Side-chain substitutions in a helical minibinder against an IrrE-like domain

The starting design is a three-helix minibinder of 63 residues, modelled with its first helix lying along a largely helical surface of an archaeal IrrE N-terminal-like domain-containing protein. All structures and effects of sequence changes described here are computed, not measured.

Target sequence: MVRLISTERRPEEALDLLCEHYEVERPRLKIGLPRGEKKALGCYVHRDKTIYISSQEYLYDPYVLIHEFYHHLRNVGGKHRGTERHAKEFALAFLKTG

Starting design: HVELSVEELFAFFDAYDRAREKGTLDMSEREFHRRLREATEGGAEAVARFMALLEAADEAEGQ

Computed backbone of the complex, before any changes:
């Protein structure tokens, strides 16, 4: 996924795969930020189900793109209780091995 | 050079978002993404340290 966005520069295909995997509807993807958003690299507007990315270069930044998809996933009624647990388990695993 | 899975990235995003909502983390989204990328380039220990920083902010009592 990270390479598909960054190296292969296929963010639309990456979104399609994410939506298929998590079984959610496809959000729109647009360049430019809505009025009033000046400092964000991207944002998700649930009203429009649209991911806005601040500039073309960030469209190919997997961390920015996947972060906005995460907001979409949380908003459309996807179940993500495991996400919070994964954060704790992830941190604990690294601390124990470190 | 650590390559994070999508779900591992979600864990980072979730910790960051929660800490920002509580007001216990003073870090812009731009800085968060920059530091996350730096951590992945620094290896597993760098990644773990960054997650611990986010978790500490999330566990702090928000005012």

On the first helix, Phe10 and Phe13 rest among aromatic and aliphatic target side chains, while Glu7, Asp14 and Asp17 hydrogen-bond to target Tyr22, Tyr70 and His67, respectively. The second helix presents His33, Leu36 and Arg37 to target Tyr63, and the third touches target Ala91 and Phe94.

Following Phe13 to Gln, Arg18 to Tyr, Glu29 to Leu and Ala48 to Tyr, the binder is predicted to bind far more weakly. No reliable pose emerges. Phe13 ordinarily lies against target Tyr63, Ile66, His67 and Tyr70, so replacing its ring with a polar amide is a plausible cause, although the other substitutions may contribute.

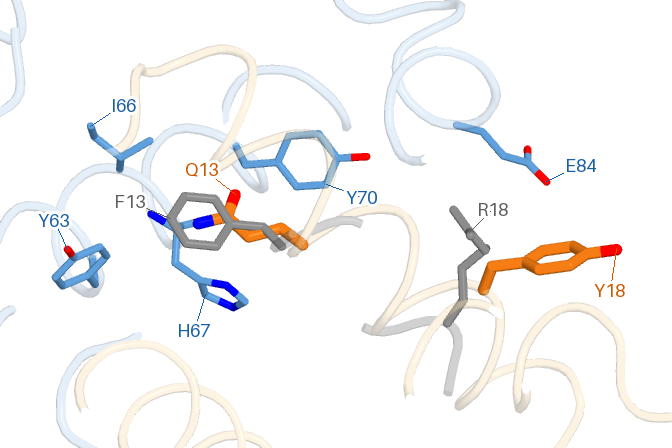
Phe13 to Gln and Arg18 to Tyr near target Tyr63, His67, Tyr70 and Glu84, with old side chains gray, new ones orange and target residues blue. Each close-up shows one of several predicted models, with close polar atoms joined by dashes; only those that persist from model to model count as bonds in the text.

The second trial makes Glu29 to Leu, Leu36 to Trp and Arg37 to Gln: predicted binding falls far below the starting design's. The binder's placement becomes uncertain. Leucine removes a like-charge pairing with target Glu68, but tryptophan may crowd target Tyr63, and glutamine cannot keep the salt bridge to target Asp61.

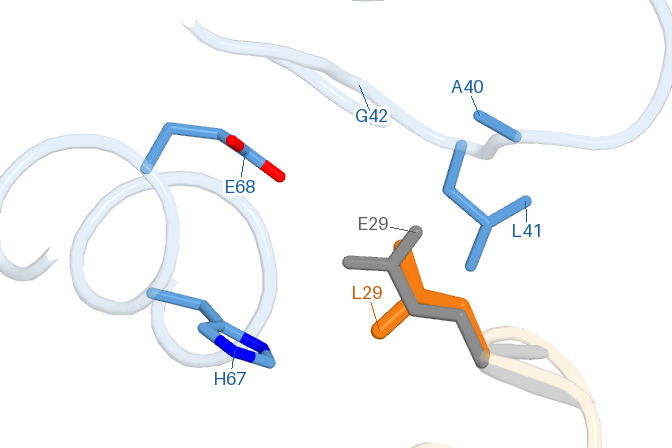
Glu29 to Leu near target Leu41, His67 and Glu68.

What Ala11 to Ile, Phe13 to His and Arg37 to Phe produce is much weaker predicted binding. No dependable complex is modelled. The substitutions add bulk beside target Ala87, make the ring at position 13 smaller and more polar, and remove the charge facing target Asp61, any of which could be costly.

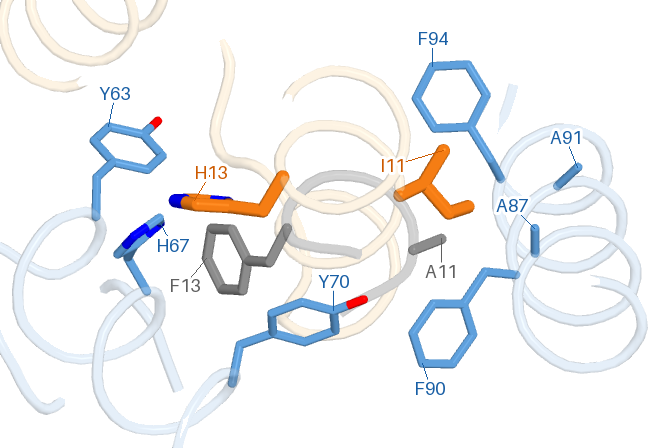
Phe13 to His and Ala11 to Ile near target Tyr63, His67, Tyr70 and Ala87.

If we introduce Glu3 to Tyr and His33 to Trp, we see far looser binding in the prediction. The pose is again unresolved. Glu3 only grazes the target, whereas His33 fits against target Tyr63 and Val64 and hydrogen-bonds to target His67. The larger indole may simply lack room there.

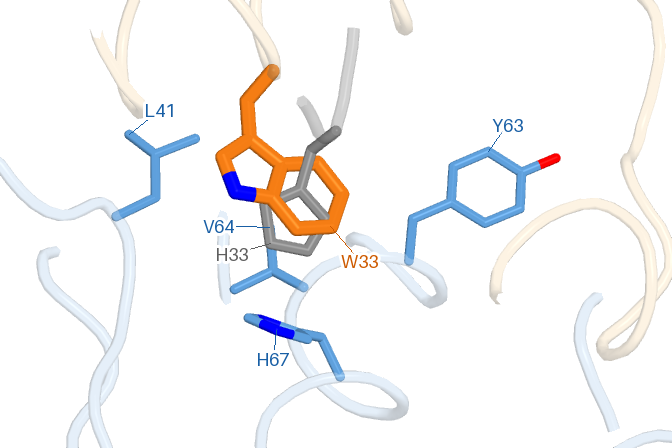
His33 to Trp beside target Leu41, Tyr63, Val64 and His67.

Relative to the starting design, a variant with Asp17 to Phe, His33 to Asn and Gly42 to Gln is predicted to bind worse. Phe17 lies against target His67, Tyr70 and His71, but gives up the hydrogen bond to His67. The shorter Asn33 scarcely reaches that histidine, and position 42 stays clear of the target. Losing both hydrogen bonds to target His67 may outweigh the new packing.

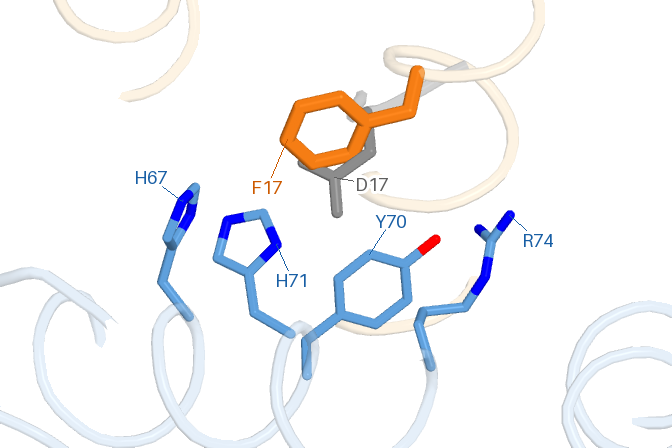
Asp17 to Phe near target His67, Tyr70 and His71.

Following Val6 to Thr and Asp14 to Phe, predicted binding is about as strong as before. Position 6 exchanges target Met1, Leu18 and Ile66 for Tyr22. Phe14 gives up the hydrogen bond to target Tyr70, but removes a repulsion with target Glu84 and settles against it and Thr83. Gains and losses may cancel.

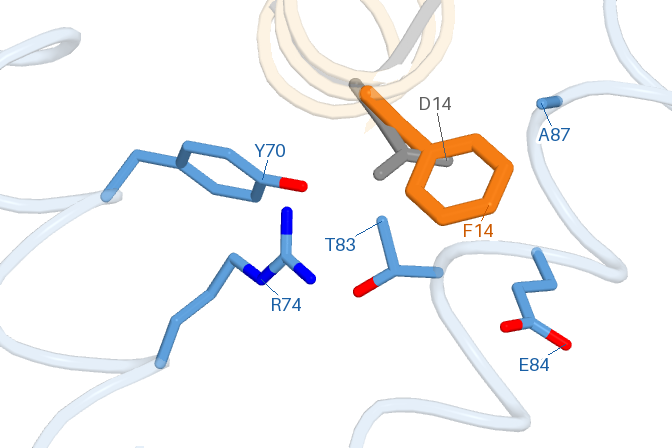
Asp14 to Phe near target Tyr70, Thr83 and Glu84.

The seventh trial makes Leu4 to Phe, Glu8 to Leu and Ala44 to Ile: predicted binding stays roughly level. Phe4 finds no lasting partner, Leu8 meets target Ala87 instead of Phe90, and Ile44 touches target Phe94 as alanine does. Binder Glu55 gains a salt bridge to target Lys88, while binder Val47 leaves target Phe94. The larger hydrophobic residues seem merely to rearrange this edge, and the starting design remains the best so far.

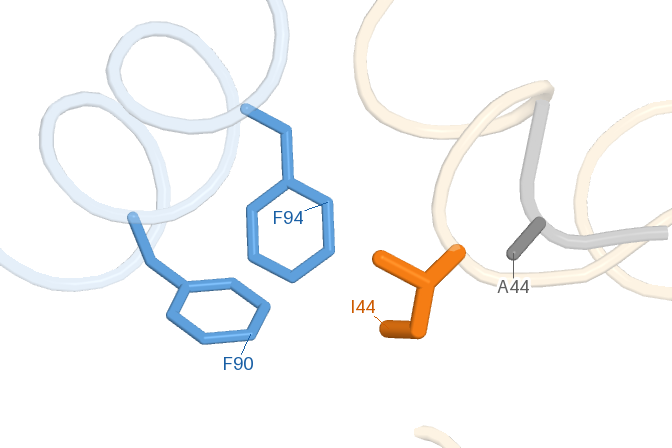
Ala44 to Ile beside target Phe90 and Phe94.

What Leu4 to His, Phe13 to Trp and Arg37 to Gly produce is a steep drop in predicted binding. The complex cannot be modelled with confidence. Leu4 is peripheral, so suspicion falls on tryptophan overfilling the site beside target Ile66 and His67, or on glycine, which removes the salt bridge to target Asp61 and tends to destabilize helices.

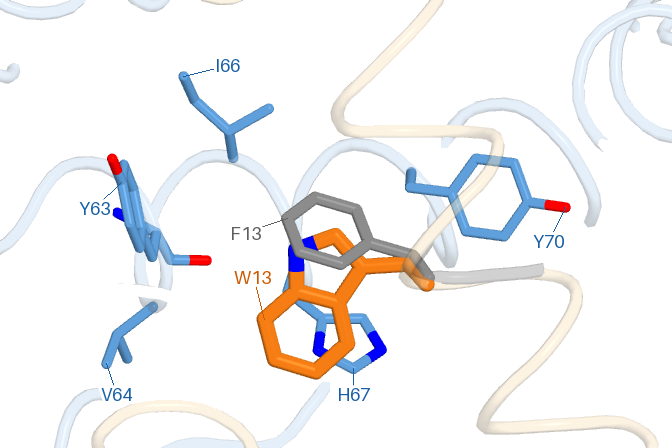
Phe13 to Trp among target Tyr63, Ile66, His67 and Tyr70.

If we introduce Leu4 to Asn, Phe12 to Val, Glu29 to Leu and Arg30 to Lys, we can expect looser binding. Neither Asn4 nor the short Val12 holds on to the target, so position 12 loses its packing against target Phe90. Leu29 reaches target Leu41, which Lys30 now only brushes. Because a pose survives, Glu29 to Leu alone seems unlikely to explain the earlier collapses.

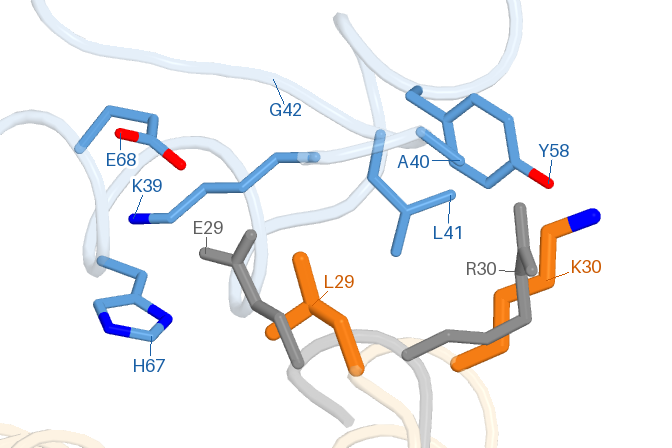
Glu29 to Leu and Arg30 to Lys near target Leu41 and Glu68.

Relative to the starting design, a variant with Asp17 to His and Glu55 to Gln is predicted to bind better. His17 keeps the hydrogen bond to target His67 and adds packing against target His71, so the imidazole seems to combine the advantages of aspartate and phenylalanine. Gln55 remains marginal, near target Ala87 and Ala91, though its neutrality may also matter. Both substitutions are carried forward.

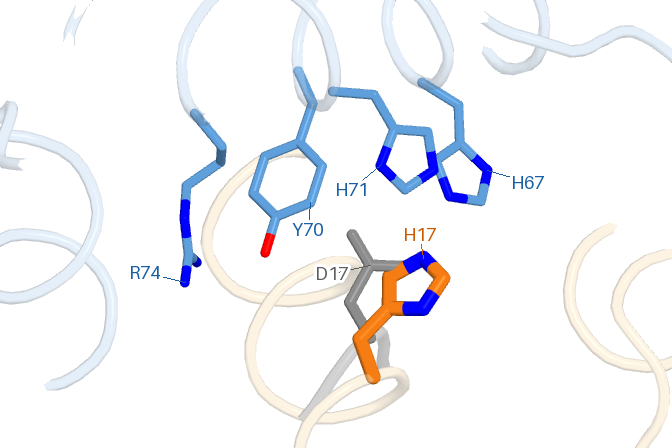
Asp17 to His near target His67, Tyr70 and His71.

Following His1 to Gln, Glu8 to Gln and Gly62 to Ala, the binder is predicted to bind more strongly than the best design so far. Gln8 rests on target Phe90 as glutamate did, and the other two positions have no steady target partner. The contacts do not explain the gain, although a neutral amide may suit an aromatic neighbour better than a charge. All three are kept.

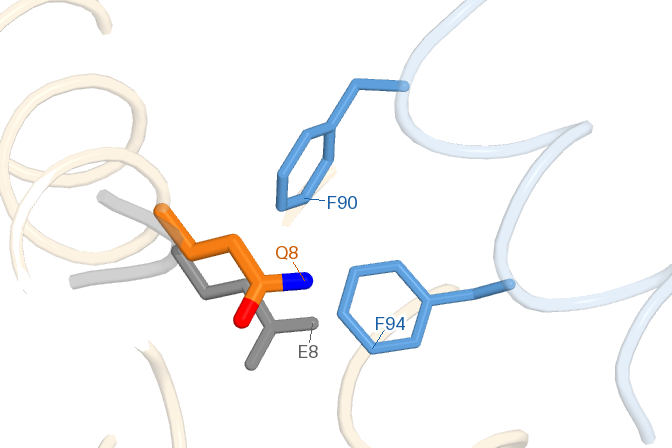
Glu8 to Gln beside target Phe90 and Phe94.

The twelfth trial makes Phe10 to Leu, Ala11 to Glu and Arg18 to Lys: predicted binding declines. Leu10 retains most of the ring's partners but no longer reaches target Phe69. Glu11 loses the contact alanine now makes with target Phe90, and Lys18 sits near the like charge of target Arg81. Thinner packing and repulsion could both contribute.

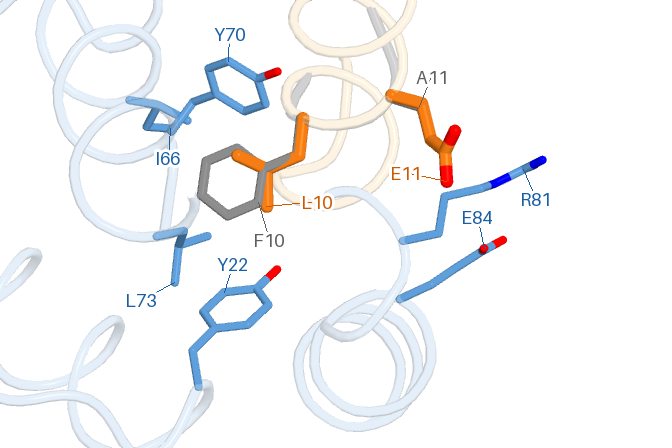
Phe10 to Leu and Ala11 to Glu near target Tyr22, Ile66, Tyr70 and Leu73.

What Val2 to Trp, Phe13 to Gln, Asp14 to His and Arg37 to Val produce is much weaker predicted binding. No credible pose is found. The variant replaces the acid bonded to target Tyr70 and again alters positions 13 and 37 together, leaving the cost of the lost ring inseparable from that of the lost salt bridge.

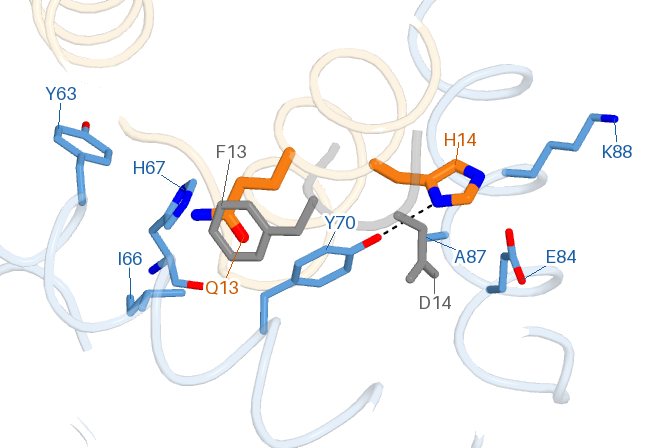
Phe13 to Gln and Asp14 to His near target Ile66, His67, Tyr70 and Glu84.

If we introduce Phe13 to Arg and Leu36 to Ile, we can expect far looser binding. The placement is unreliable even with Arg37 intact. Arginine brings a charge to the largely hydrophobic site by target Ile66 and Tyr70, which is the likelier problem, though the branched isoleucine may also fit target Tyr63 poorly.

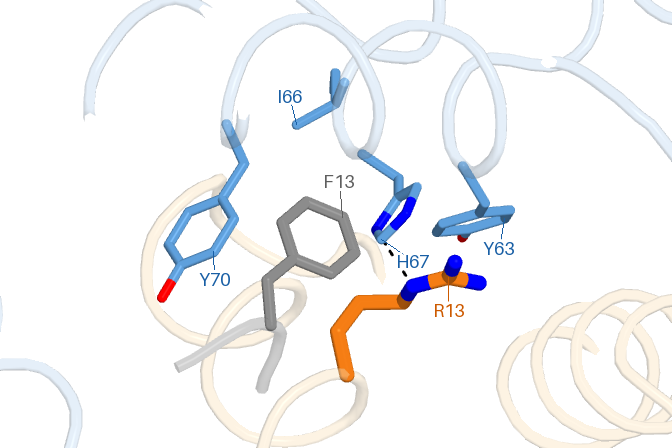
Phe13 to Arg among target Tyr63, Ile66, His67 and Tyr70.

Relative to the best design so far, a variant with Phe10 to Ile and His33 to Asn is predicted to bind worse. Ile10 keeps target Tyr22 but loses Ile66, Phe69, Tyr70 and Leu73, while Asn33 again withdraws from the patch around target Tyr63. New polar contacts, including a hydrogen bond from binder Glu29 to target His67, apparently cannot replace that packing.

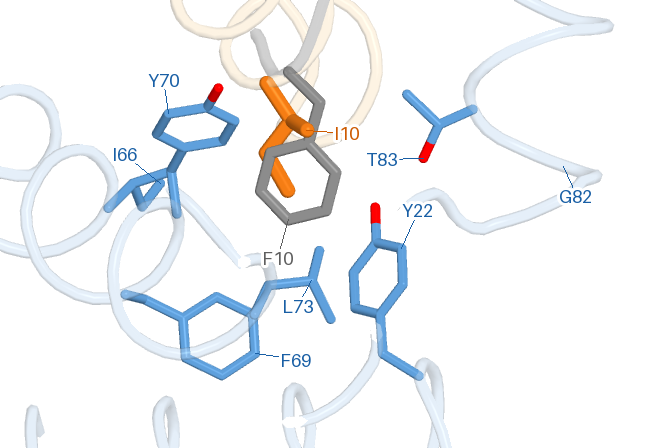
Phe10 to Ile near target Tyr22, Ile66, Phe69, Tyr70 and Leu73.

Following Glu7 to Leu, Leu9 to Ile, His17 to Phe and Gln55 to Lys, predicted binding is far weaker. The model offers no trustworthy pose. Leu7 and Phe17 cannot make the side-chain hydrogen bonds to target Tyr22 and His67, which may be needed to hold the first helix in register, though no substitution is tested alone.

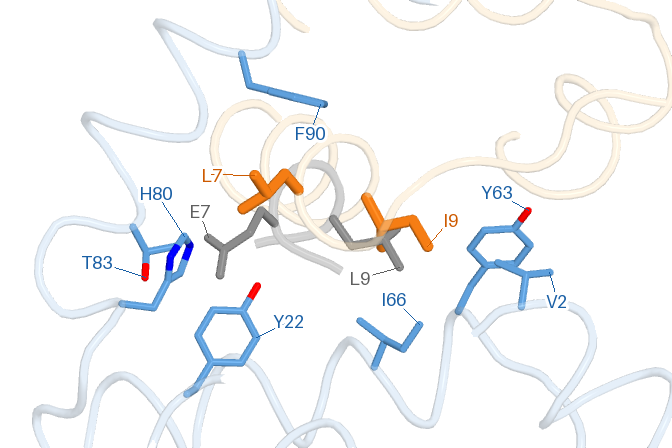
Leu9 to Ile and Glu7 to Leu near target Tyr22, Tyr63 and Ile66.

The seventeenth trial makes Phe13 to Tyr and Arg30 to Lys: predicted binding goes down. Tyr13 preserves the ring's packing and adds a hydrogen bond to the backbone of target Tyr63. Lys30 still touches target Leu41 but loses arginine's hydrogen bond to the backbone of target Lys39. The cost may lie in that lost bond or in burying the new hydroxyl.

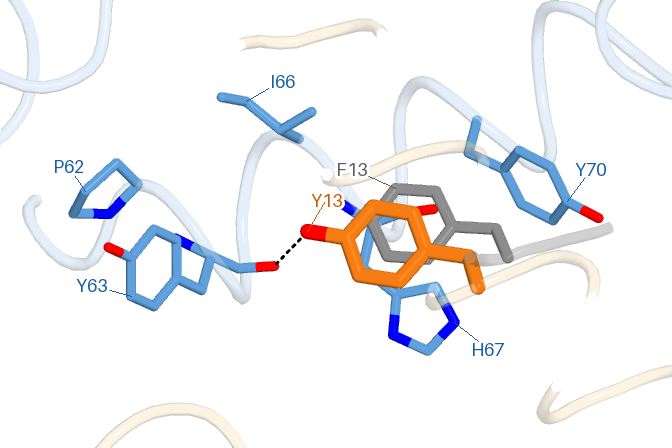
Phe13 to Tyr among target Tyr63, Ile66, His67 and Tyr70.

What Leu9 to Arg, Phe12 to Met, His33 to Ile and Ala44 to Pro produce is tighter predicted binding. Ile33 packs against target Leu41, Tyr63 and His67 without histidine's hydrogen bond, suggesting that hydrophobic fit can suffice here. Met12 keeps the contact with target Phe90 that valine lost, while Pro44 leaves target Phe94. Arg9 retains target Ile66 but not Tyr63, which now hydrogen-bonds to binder Thr40. Credit cannot be divided among the four, and all are carried forward.

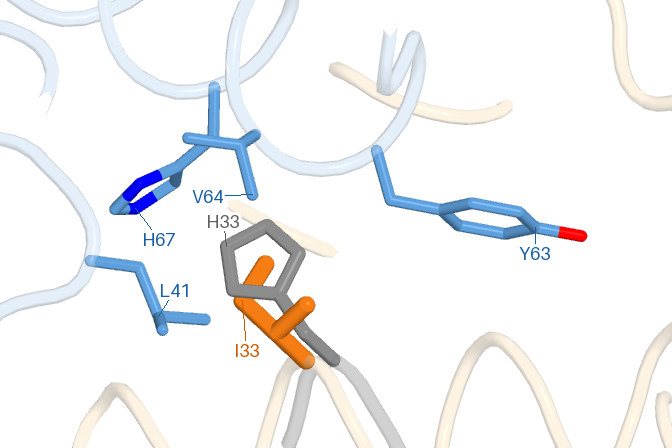
His33 to Ile beside target Leu41, Tyr63, Val64 and His67.

If we introduce Glu3 to Asn, Arg9 to Gln and Arg30 to Lys, we see looser binding in the prediction. Asn3 loosens its hold on target Val2. Gln9 touches target Tyr63 as well as Ile66, but the hydrogen bond from binder Thr40 to that tyrosine disappears. Lys30 again lacks the bond to the backbone of target Lys39. These lost polar contacts may account for the decline.

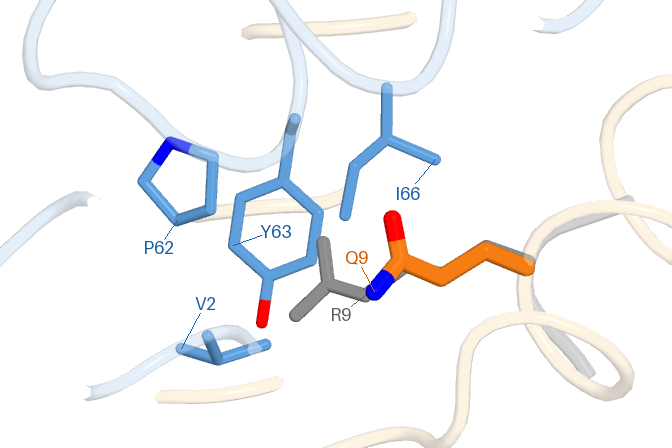
Arg9 to Gln near target Tyr63 and Ile66.

The best design overall is therefore that of the eighteenth trial, which also carries the substitutions of the tenth and eleventh and is predicted to bind far better than the start.

Final design: QVELSVEQRFAMFDAYHRAREKGTLDMSEREFIRRLREATEGGPEAVARFMALLQAADEAEAQ

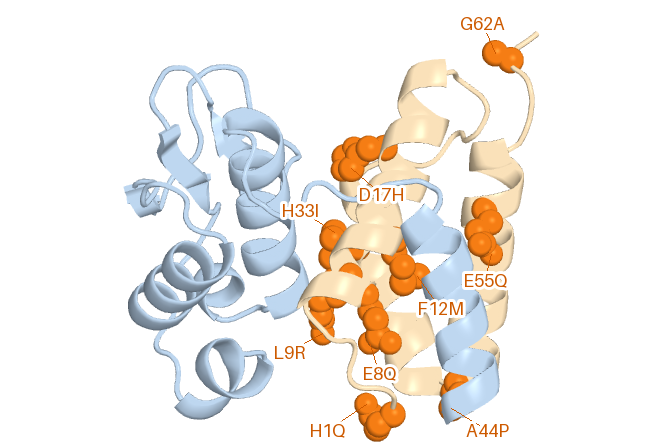
The final complex, with the target pale blue, the binder pale orange and side chains that differ from the start as orange spheres.

The predictions favor a binder centred on two phenylalanines, Phe10 against target Tyr22, Phe69, Tyr70 and Leu73, and Phe13 against target Ile66, His67 and Tyr70. Around them they favor hydrogen-bonding side chains, with Glu7 facing target Tyr22 and His17 facing target His67. On the second helix they favor moderately sized hydrophobic residues, Ile33 and Leu36, against target Tyr63, flanked by Arg30 at the backbone of target Lys39 and Arg37 at target Asp61. Position 12 appears to need a hydrophobic side chain long enough to reach target Phe90, whereas positions 4, 6, 8, 14 and 44 seem more tolerant.

The predictions argue against replacing either central phenylalanine, placing tryptophan at 33 or 36, shortening 33 to asparagine, putting phenylalanine at 17, or giving up the arginines at 30 and 37. Since every trial combines substitutions, each of these preferences is an inference from groups of changes.